The surface we are looking at is a loop on a bacterial nucleoside 2-deoxyribosyltransferase, where acidic side chains give way to a glycine, a tyrosine and a valine. An antibody Fv was modelled across this loop, with both of its chains taking part.

The target sequence: MKKVFLGGTCNGSTWRDTLIKNLKIDYFKPCAEHWTTEMMEEEIKQRAECDFCLYVITPKMTGIYSIAEVVDDSNKRPGKTIFSYLTEDEGYVFSEHQLKSLEQTGKMIQENGAAFFKTLTETADYLNNH

The starting binder: VH: QVQLVQSGAEVKKPGSSVKVSCKASGYSIDRLGISWVRQAPGQGLEYLGYIIPKKGETNYNEKFKGRVTITADKSTSTAYMELSSLRSEDTAVYYCARLMIQGDTIIGLYVWGQGTMVTVSS VL: DVVMTQSPLSLPVTLGQPASISCRSSQSLLDSDGNTLLNWFQQRPGQSPRRLIYKASLRFSGVPDRFSGSGSGTDFTLKISRVEAEDVGVYYCMQAVQLPWTFGQGTKLEIK

Structure prediction before any mutation:
């Protein structure tokens, strides 16, 4: 059974739970309230070993590291890399400037040979059929 | 998925008070703001106020000055709206609605509760 | 208070035809950050309001693309490109630029 690394926005977002309801493959959730060295080591291992690396960015985003990760992955492992962003998350929304930047990032990732989807439904369908 | 579930319908006499509850299913309301809006029968929508519990921030529509109190209980993820000195014109459906936020700015309302009918009659 | 005025107040439409609803504000809905804080809600018969459009033109997730919003400053429009039976209800605009937040009177959309 294939496995997907569920990277991207944490900060209390439930996008992973929404995705998982329709997901037919195994997954790894790299979110913790308090990180230990063991957790960080496991995340690095899982990111390297999973068949897919998905990064979903939502308006609950607090840092920019996941964006750098997905762009890096799209260059190194385009066949395994998937990017998506959500325009809203439980009442939070991106600014128009942020949306334009996320769209341009998604197009860059596609040009590198990786996948870019606008919805969790499309993302789950892709993961379930590949 | 966040749902807002409100308390049941109430019938009240003029001069009394009503307290309507709004429970956020599945999530804490501490960081999420809740607004209250009412709708008299066959009429439009009217803003009452909001609370953002983590910030300790409230706002009240001046039209209801001194009659509306909005509070929150973080342990039960429940917001409350209390309206005192009830009059017949306060007969309405009372809605809670989750705030919509961009950055640190409130930009509107996101998801609504099912509504609570409050009838004020002598 | 910002006064929100909708027209028409009653809008009978033939199934499959377009519909257009106007909303005007007594002052600009542009905030200091350049956001136009105009929201549209739909209230189907017997239901609570549900979100359609924010910032004048942005559709919420799950809202069909036959709904579109436009406008700036003080004049705004909600359009439905092809009215379906499920679109029956009352449509409200709301400004979020100044407290107290205020709503238009509502536009009742009916199939003729």
């Amino acid at each position: 059974m294939k496995k997907v690394f569920l990277g991207g926005t944490c900060n209390g977002s439930t996008w992973r739970d929404t995705l998982i309801k329709n997901l037919k493959i195994d997954y790894f959730k790299p979110c913790a309230e308090h990180w230990t060295t063991e957790m960080m080591e496991e995340e690095i291992k899982q990111r390297a070993e999973c068949d897919f690396c998905l990064y979903v960015i939502t308006p609950k985003m607090t840092g920019i590291y996941s964006i750098a990760e997905v762009v890096d992955d799209s260059n190194k492992r385009p066949g395994k890399t998937i990017f998506s962003y959500l325009t809203e998350d439980e009442g939070y929304v991106f600014s128009e400037h942020q949306l334009k930047s996320l769209e341009q990032t998604g197009k860059m990732i596609q040009e590198n040979g990786a996948a870019f989807f606008k919805t969790l439904t499309e993302t789950a369908d892709y993961l379930n059929n590949h | 998925q966040v749902q807002l579930v409100q308390s049941g319908a109430e019938v009240k006499k003029p001069g009394s008070s009503v307290k309507v509850s709004c429970k956020a299913s599945g999530y804490s309301i501490d960081r999420l703001g809740i607004s209250w809006v009412r709708q008299a029968p066959g009429q439009g929508l009217e803003y009452l106020g909001y609370i953002i519990p983590k910030k300790g921030e409230t706002n009240y529509n001046e039209k209801f000055k001194g009659r509306v109190t909005i509070t929150a209980d973080k342990s039960t993820s429940t917001a409350y709206m209390e309206l005192s000195s009830l009059r017949s014109e306060d007969t309405a459906v009372y809605y809670c609605a989750r705030l919509m936020i961009q950055g640190d700015t409130i930009i509107g309302l996101y998801v609504w509760g099912q509504g609570t009918m409050v009838t004020v009659s002598s | 208070d910002v006064v929100m005025t909708q027209s028409p107040l009653s809008l009978p439409v033939t199934l499959g035809q377009p519909a257009s609803i106007s909303c005007r504000s007594s002052q600009s809905l542009l905030d200091s950050d350049g956001n136009t804080l105009l929201n549209w809600f739909q209230q189907r018969p017997g239901q609570s309001p549900r979100r359609l459009i924010y910032k004048a033109s942005l559709r919420f997730s799950g809202v069909p693309d036959r709904f579109s919003g436009s406008g700036s400053g003080t004049d705004f429009t909600l359009k439905i490109s092809r009215v379906e039976a499920e679109d029956v209800g009352v449509y409200y605009c709301m400004q979020a630029v100044q407290l107290p937040w205020t709503f238009g009177q509502g536009t009742k959309l009916e199939i003729k």

Numbering runs sequentially along each chain, rather than by an antibody scheme. At the start, the third heavy-chain binding loop, CDR-H3, lay along target residues E88 to S95. The light chain met target E88 and V93, while CDR-H1 reached over to target N11 and T14.

All structures and effects on binding here were computed, not measured. Each variant was made from, and compared with, the best design so far, which I'll call the incumbent.

## Variant 1: heavy-chain Y110D

Introduced into the starting binder, heavy-chain Y110D was a large setback for predicted binding. This CDR-H3 tyrosine had hydrogen-bonded to target E88 and rested against E88, E90 and G91. With aspartate, the binder could not be placed reliably. Losing the ring probably hurt, and a negative charge beside two glutamates may have added repulsion.

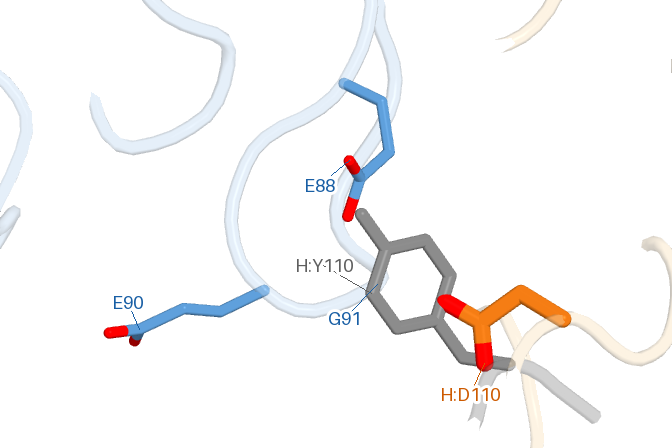
Heavy-chain Y110D beside target E88, E90 and G91, with the old side chain gray, the new one orange and target residues blue. Throughout, dashed lines are the polar contacts of just the one model drawn; the text counts only contacts that most of the models share.

## Variant 2: light-chain F60L

In the incumbent, light-chain F60L produced essentially no net change in computed binding. Both phenylalanine and leucine at this CDR-L2 position leaned against target E88, suggesting that the contact did not require an aromatic ring. Phenylalanine stayed.

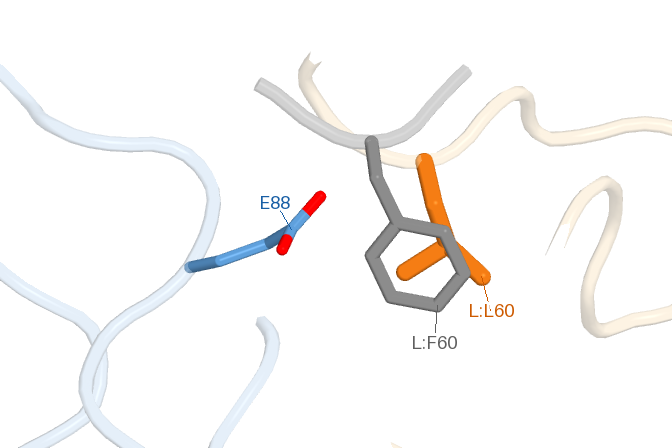
Light-chain F60L next to target E88.

## Variant 3: heavy-chain M100L

The heavy-chain M100L variant showed improved predicted binding and became the incumbent. In CDR-H3, methionine had touched target V93, whereas leucine settled against G91. Glycine leaves its backbone accessible, and the branched leucine may have fitted there more snugly. The gain came even though heavy-chain Y110 lost its packing against target E88 and light-chain R51 lost its salt bridge to the same residue.

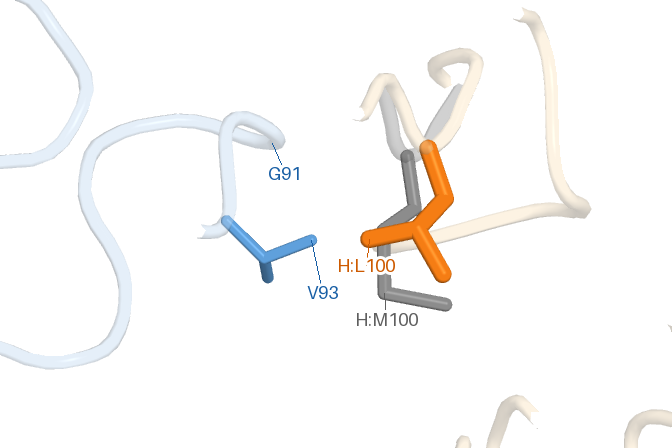
Heavy-chain M100L with target G91 and V93.

## Variant 4: heavy-chain Y27R

Heavy-chain Y27R was predicted to leave the binder about as potent as the incumbent, and was not kept. The CDR-H1 tyrosine had hydrogen-bonded to target T14 and touched both T14 and E90. Arginine retained only the packing against T14, while light-chain S61 picked up contact with target E88. Either the lost contacts mattered little or the changes offset one another.

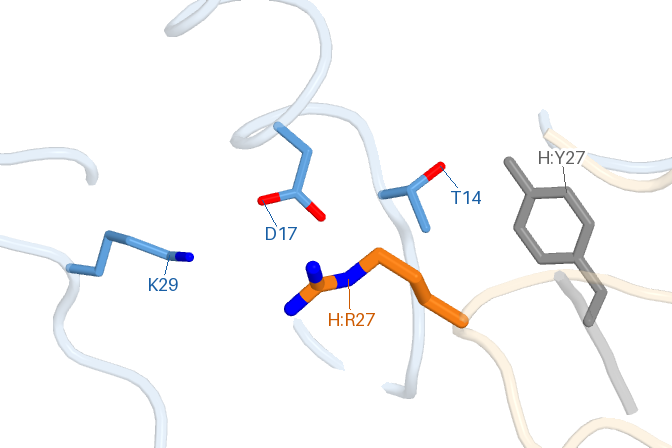
Heavy-chain Y27R near target T14, D17 and K29, with the old binder superimposed on the new pose.

## Variant 5: light-chain Y54M

So here's the deal with light-chain Y54M: it was predicted to bind far worse. Although a framework residue, the tyrosine had sat directly against target V93, and with methionine no dependable binding arrangement emerged. A flat, rigid ring may have supported the valine in a way that a flexible chain could not.

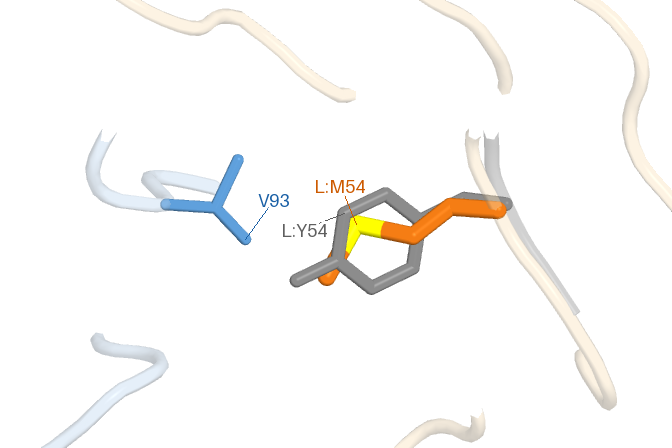
Light-chain Y54M beside target V93, with the variant overlaid on the earlier design's pose.

## Variant 6: heavy-chain L100V

Predicted affinity after heavy-chain L100V was reduced. Valine contacted target V93 instead of G91, and heavy-chain Y27 lost its packing against target T14. Valine is shorter than leucine and branches closer to the backbone, so a hydrophobic side chain alone was apparently not enough here.

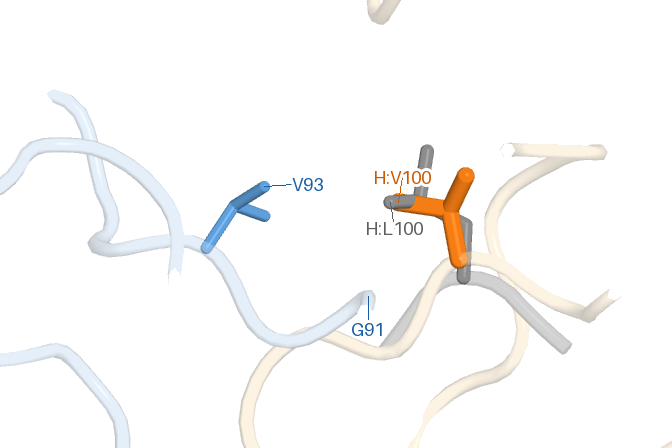
Heavy-chain L100V with target G91 and V93.

## Variant 7: heavy-chain G103V

Introduced into this binder, heavy-chain G103V was a setback for modelled binding. The glycine had only grazed target V93, yet with valine the binder's placement became uncertain. That faint contact explains little; perhaps CDR-H3 needed glycine's small size or backbone freedom.

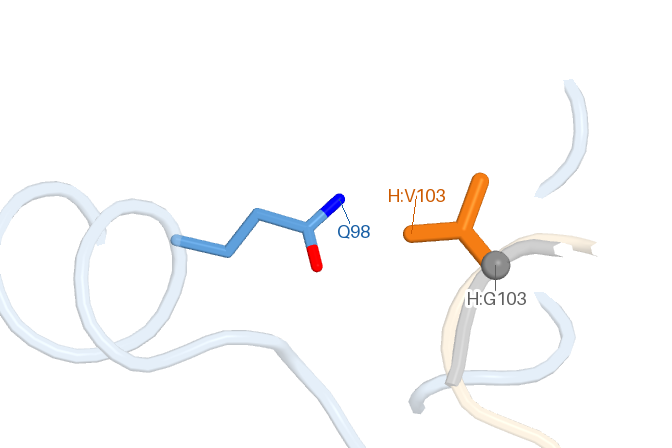
Heavy-chain G103V near target Q98.

## Variant 8: heavy-chain L99G

Introduced into the incumbent, heavy-chain L99G produced a gain in predicted binding and was carried forward. Before and after, this CDR-H3 position merely brushed target G91. Elsewhere, heavy-chain V2 and Y27 lost their packing against target E90 and T14, respectively, and heavy-chain R31 lost a backbone hydrogen bond to target Y92. The contacts don't explain the gain, though removing bulk may have let the loop settle differently.

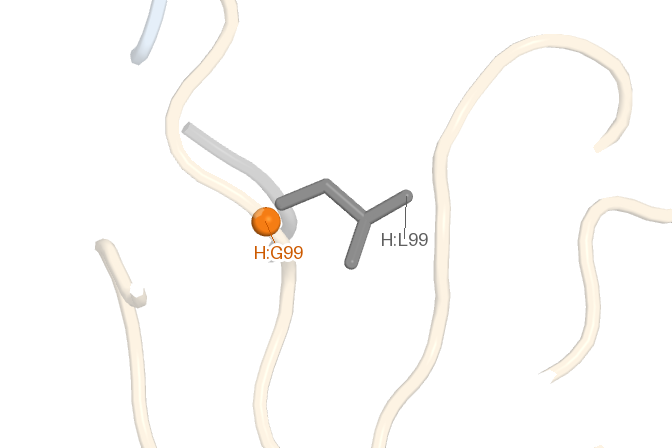
Heavy-chain L99G, with no target residue close enough to be drawn.

## Variant 9: heavy-chain I101R

The heavy-chain I101R variant showed roughly unchanged computed binding, so isoleucine remained. Both residues made backbone-to-backbone hydrogen bonds from CDR-H3 to target G91 and V93, and both lay against Y92. Main-chain bonds can survive a change of side chain, and arginine's hydrocarbon stem plausibly stood in for isoleucine.

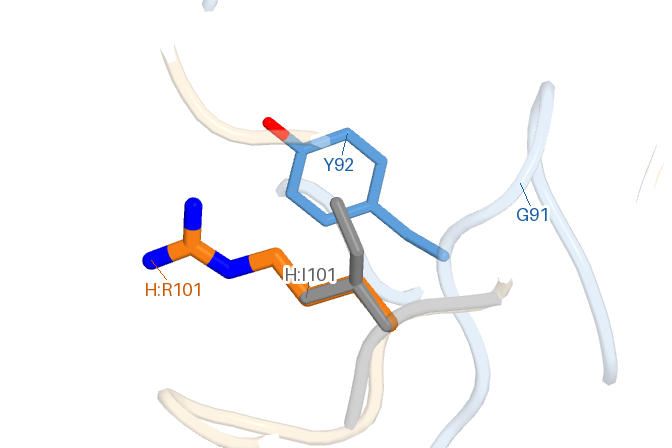
Heavy-chain I101R alongside target G91 and Y92.

## Variant 10: heavy-chain Y110Q

Heavy-chain Y110Q was predicted to render the binder far less potent than the incumbent. The tyrosine had covered target E90 and G91, and glutamine yielded no trustworthy complex. Since neutral glutamine fared badly, as aspartate had, charge alone could not account for both results. The missing ring was the likelier common cause.

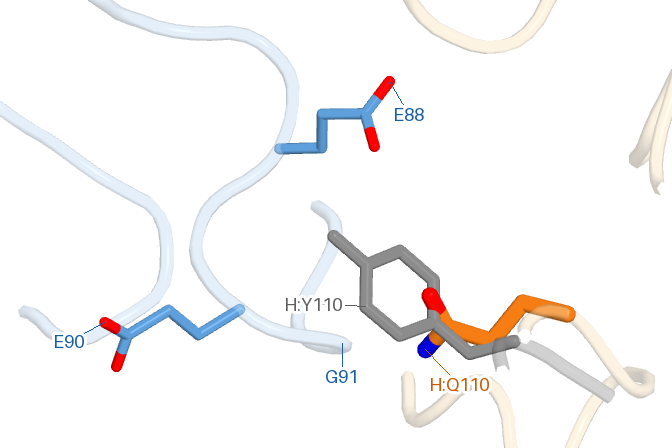
Heavy-chain Y110Q with target E88, E90 and G91.

## Variant 11: light-chain S61N

Here's the story with light-chain S61N: it was predicted to bind better, and it became the incumbent. The serine in CDR-L2 had used its backbone to hydrogen-bond to target E88. Asparagine preserved that bond and also nestled against the glutamate, so its larger polar side chain may have filled some spare room.

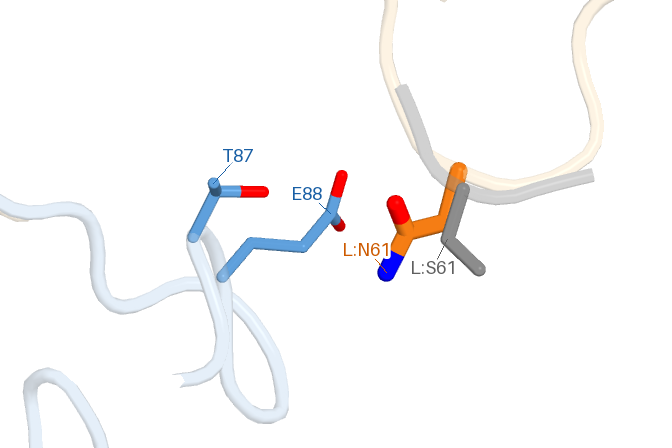
Light-chain S61N beside target T87 and E88.

## Variant 12: heavy-chain L100Y

Computed affinity after heavy-chain L100Y was sharply reduced. In the incumbent, leucine now touched both target G91 and V93, and tyrosine did too. Light-chain Y54, K55 and N61 even gained hydrogen bonds, to the target's T87 backbone, F94 backbone and E88, respectively. Those contacts don't account for the loss, although the bulky ring may have strained the fit.

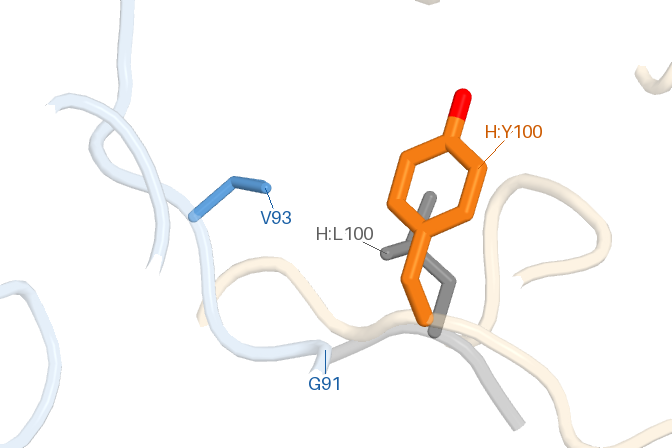
Heavy-chain L100Y with target G91 and V93.

## Variant 13: heavy-chain Q102T

In this binder, heavy-chain Q102T was a major setback for predicted binding. The CDR-H3 glutamine had stretched along target V93, F94 and S95. Threonine hydrogen-bonded to the backbone of V93 and S95 but packed against V93 alone. Light-chain K55 gained a hydrogen bond to the target's F94 backbone, while light-chain F60 and N61 added contacts with target E88. Apparently these additions could not replace glutamine's reach.

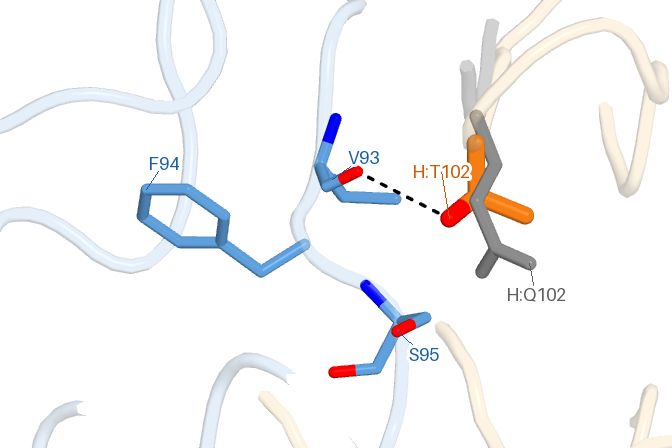
Heavy-chain Q102T along target V93, F94 and S95.

## Variant 14: heavy-chain L100H

Placed in the incumbent, heavy-chain L100H produced a large loss in modelled binding. Leucine's contacts with target G91 and V93 gave way to a complex that could not be predicted with confidence. Together with the tyrosine result, this suggested that rigid rings bearing polar atoms suited the spot poorly.

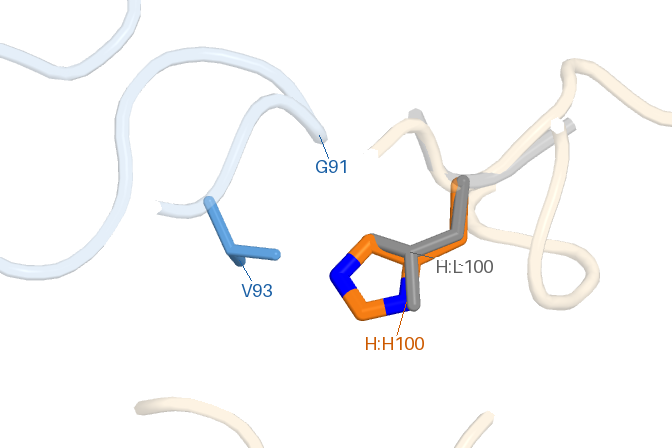
Heavy-chain L100H near target G91 and V93.

## Variant 15: light-chain L58R

The light-chain L58R variant showed improved predicted binding and took over as the incumbent. The CDR-L2 leucine had made no consistent contact. Arginine reached a target helix, forming a salt bridge with E96 and resting against L99. Light-chain K55 also gained a salt bridge to target E96 and a hydrogen bond to the F94 backbone. A long, positively charged side chain seemed well matched to an acid with a hydrophobic neighbour.

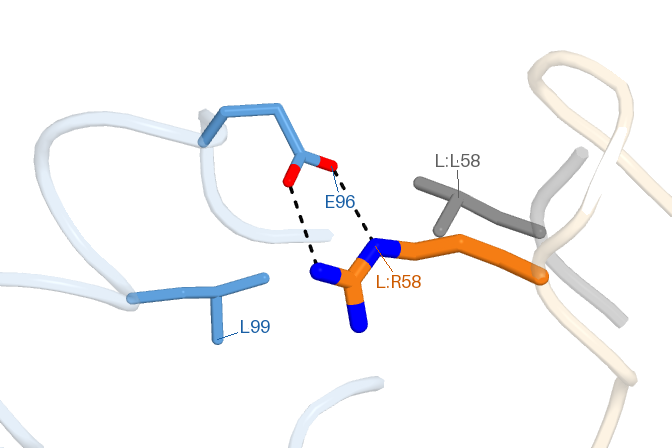
Light-chain L58R with target E96 and L99.

## Variant 16: heavy-chain R98M

Heavy-chain R98M left the binder, by prediction, far less potent than the incumbent. From the base of CDR-H3, arginine had hydrogen-bonded to the backbone of target E90. With methionine, the binder found no convincing position. The edit removed both a hydrogen-bond donor and a positive charge near an acidic loop, and either could have mattered.

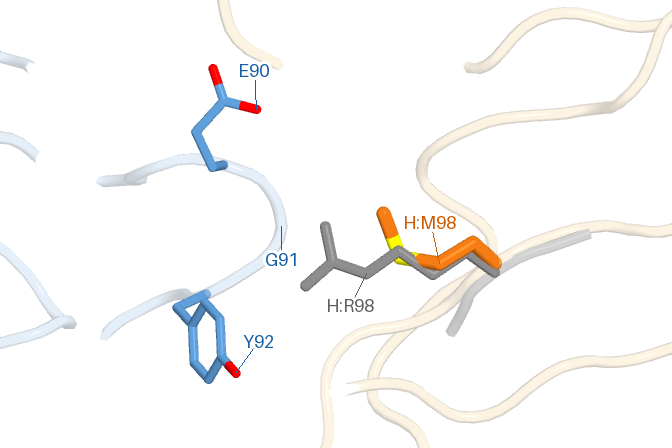
Heavy-chain R98M near target E90, G91 and Y92, with the variant overlaid on the earlier design's pose.

## Variant 17: light-chain K55H

So here's the deal with light-chain K55H: it was predicted to bind about the same, and lysine stayed. In CDR-L2, lysine had bonded to the target's F94 backbone and formed a salt bridge with E96. Histidine instead touched S95 and E96 and hydrogen-bonded to E96. Light-chain N35 gained contacts with those same target residues, and heavy-chain L100 replaced heavy-chain Q102 against target V93. The exchanges seemed to balance.

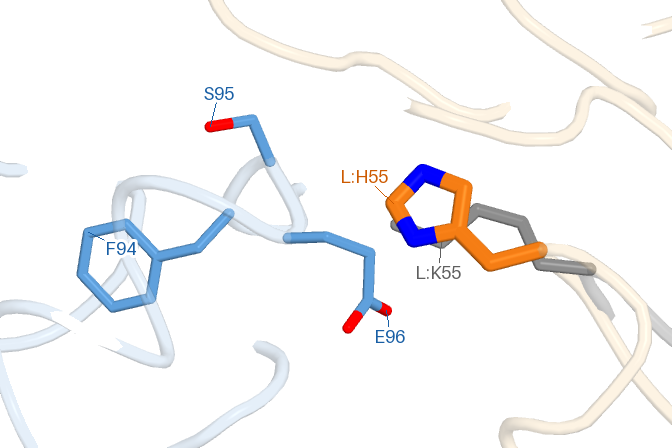
Light-chain K55H beside target F94, S95 and E96.

## The overall best design

The best design was variant 15, carrying heavy-chain L99G + M100L and light-chain L58R + S61N. Its predicted binding was far better than the starting binder's, and its interface was modelled with confidence.

Its sequence: VH: QVQLVQSGAEVKKPGSSVKVSCKASGYSIDRLGISWVRQAPGQGLEYLGYIIPKKGETNYNEKFKGRVTITADKSTSTAYMELSSLRSEDTAVYYCARGLIQGDTIIGLYVWGQGTMVTVSS VL: DVVMTQSPLSLPVTLGQPASISCRSSQSLLDSDGNTLLNWFQQRPGQSPRRLIYKASRRFNGVPDRFSGSGSGTDFTLKISRVEAEDVGVYYCMQAVQLPWTFGQGTKLEIK

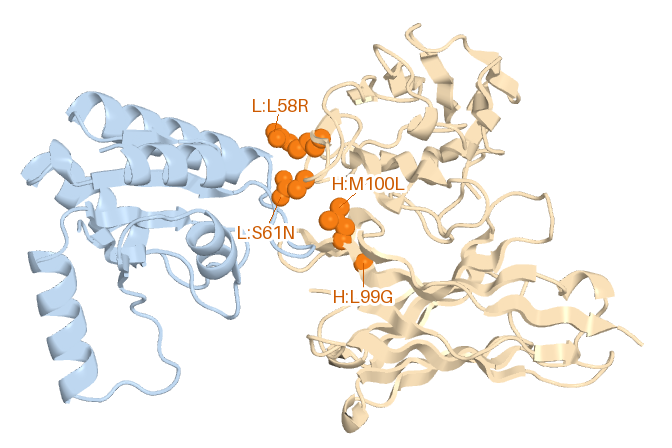
The whole final complex, with the target pale blue, the binder pale orange and the side chains that differ from the start as orange spheres.

So what did this target want from a binder? The predictions favored a CDR-H3 laid along target E90 to S95. On the heavy chain, that meant arginine at 98 to bond to the target backbone, aliphatic leucine at 100, long glutamine at 102 and a tyrosine ring at 110. Heavy-chain position 101 supplied backbone hydrogen bonds and accepted either isoleucine or arginine, while glycine was preferred at 99 and 103, perhaps for the shape of the loop.

On the light chain, the predictions favored tyrosine at 54 against target V93, asparagine at 61 against target E88, and arginine at 58 reaching target E96 and L99. There was more latitude at light-chain 55 and 60, and at heavy-chain 27.

They argued against removing the rings of heavy-chain Y110 or light-chain Y54, giving up the charged tip of heavy-chain R98, shortening heavy-chain Q102, or putting valine or a polar ring at heavy-chain 100. They also cautioned against trading side-chain fit for extra hydrogen bonds, since variants that gained such bonds could still be predicted to bind far worse.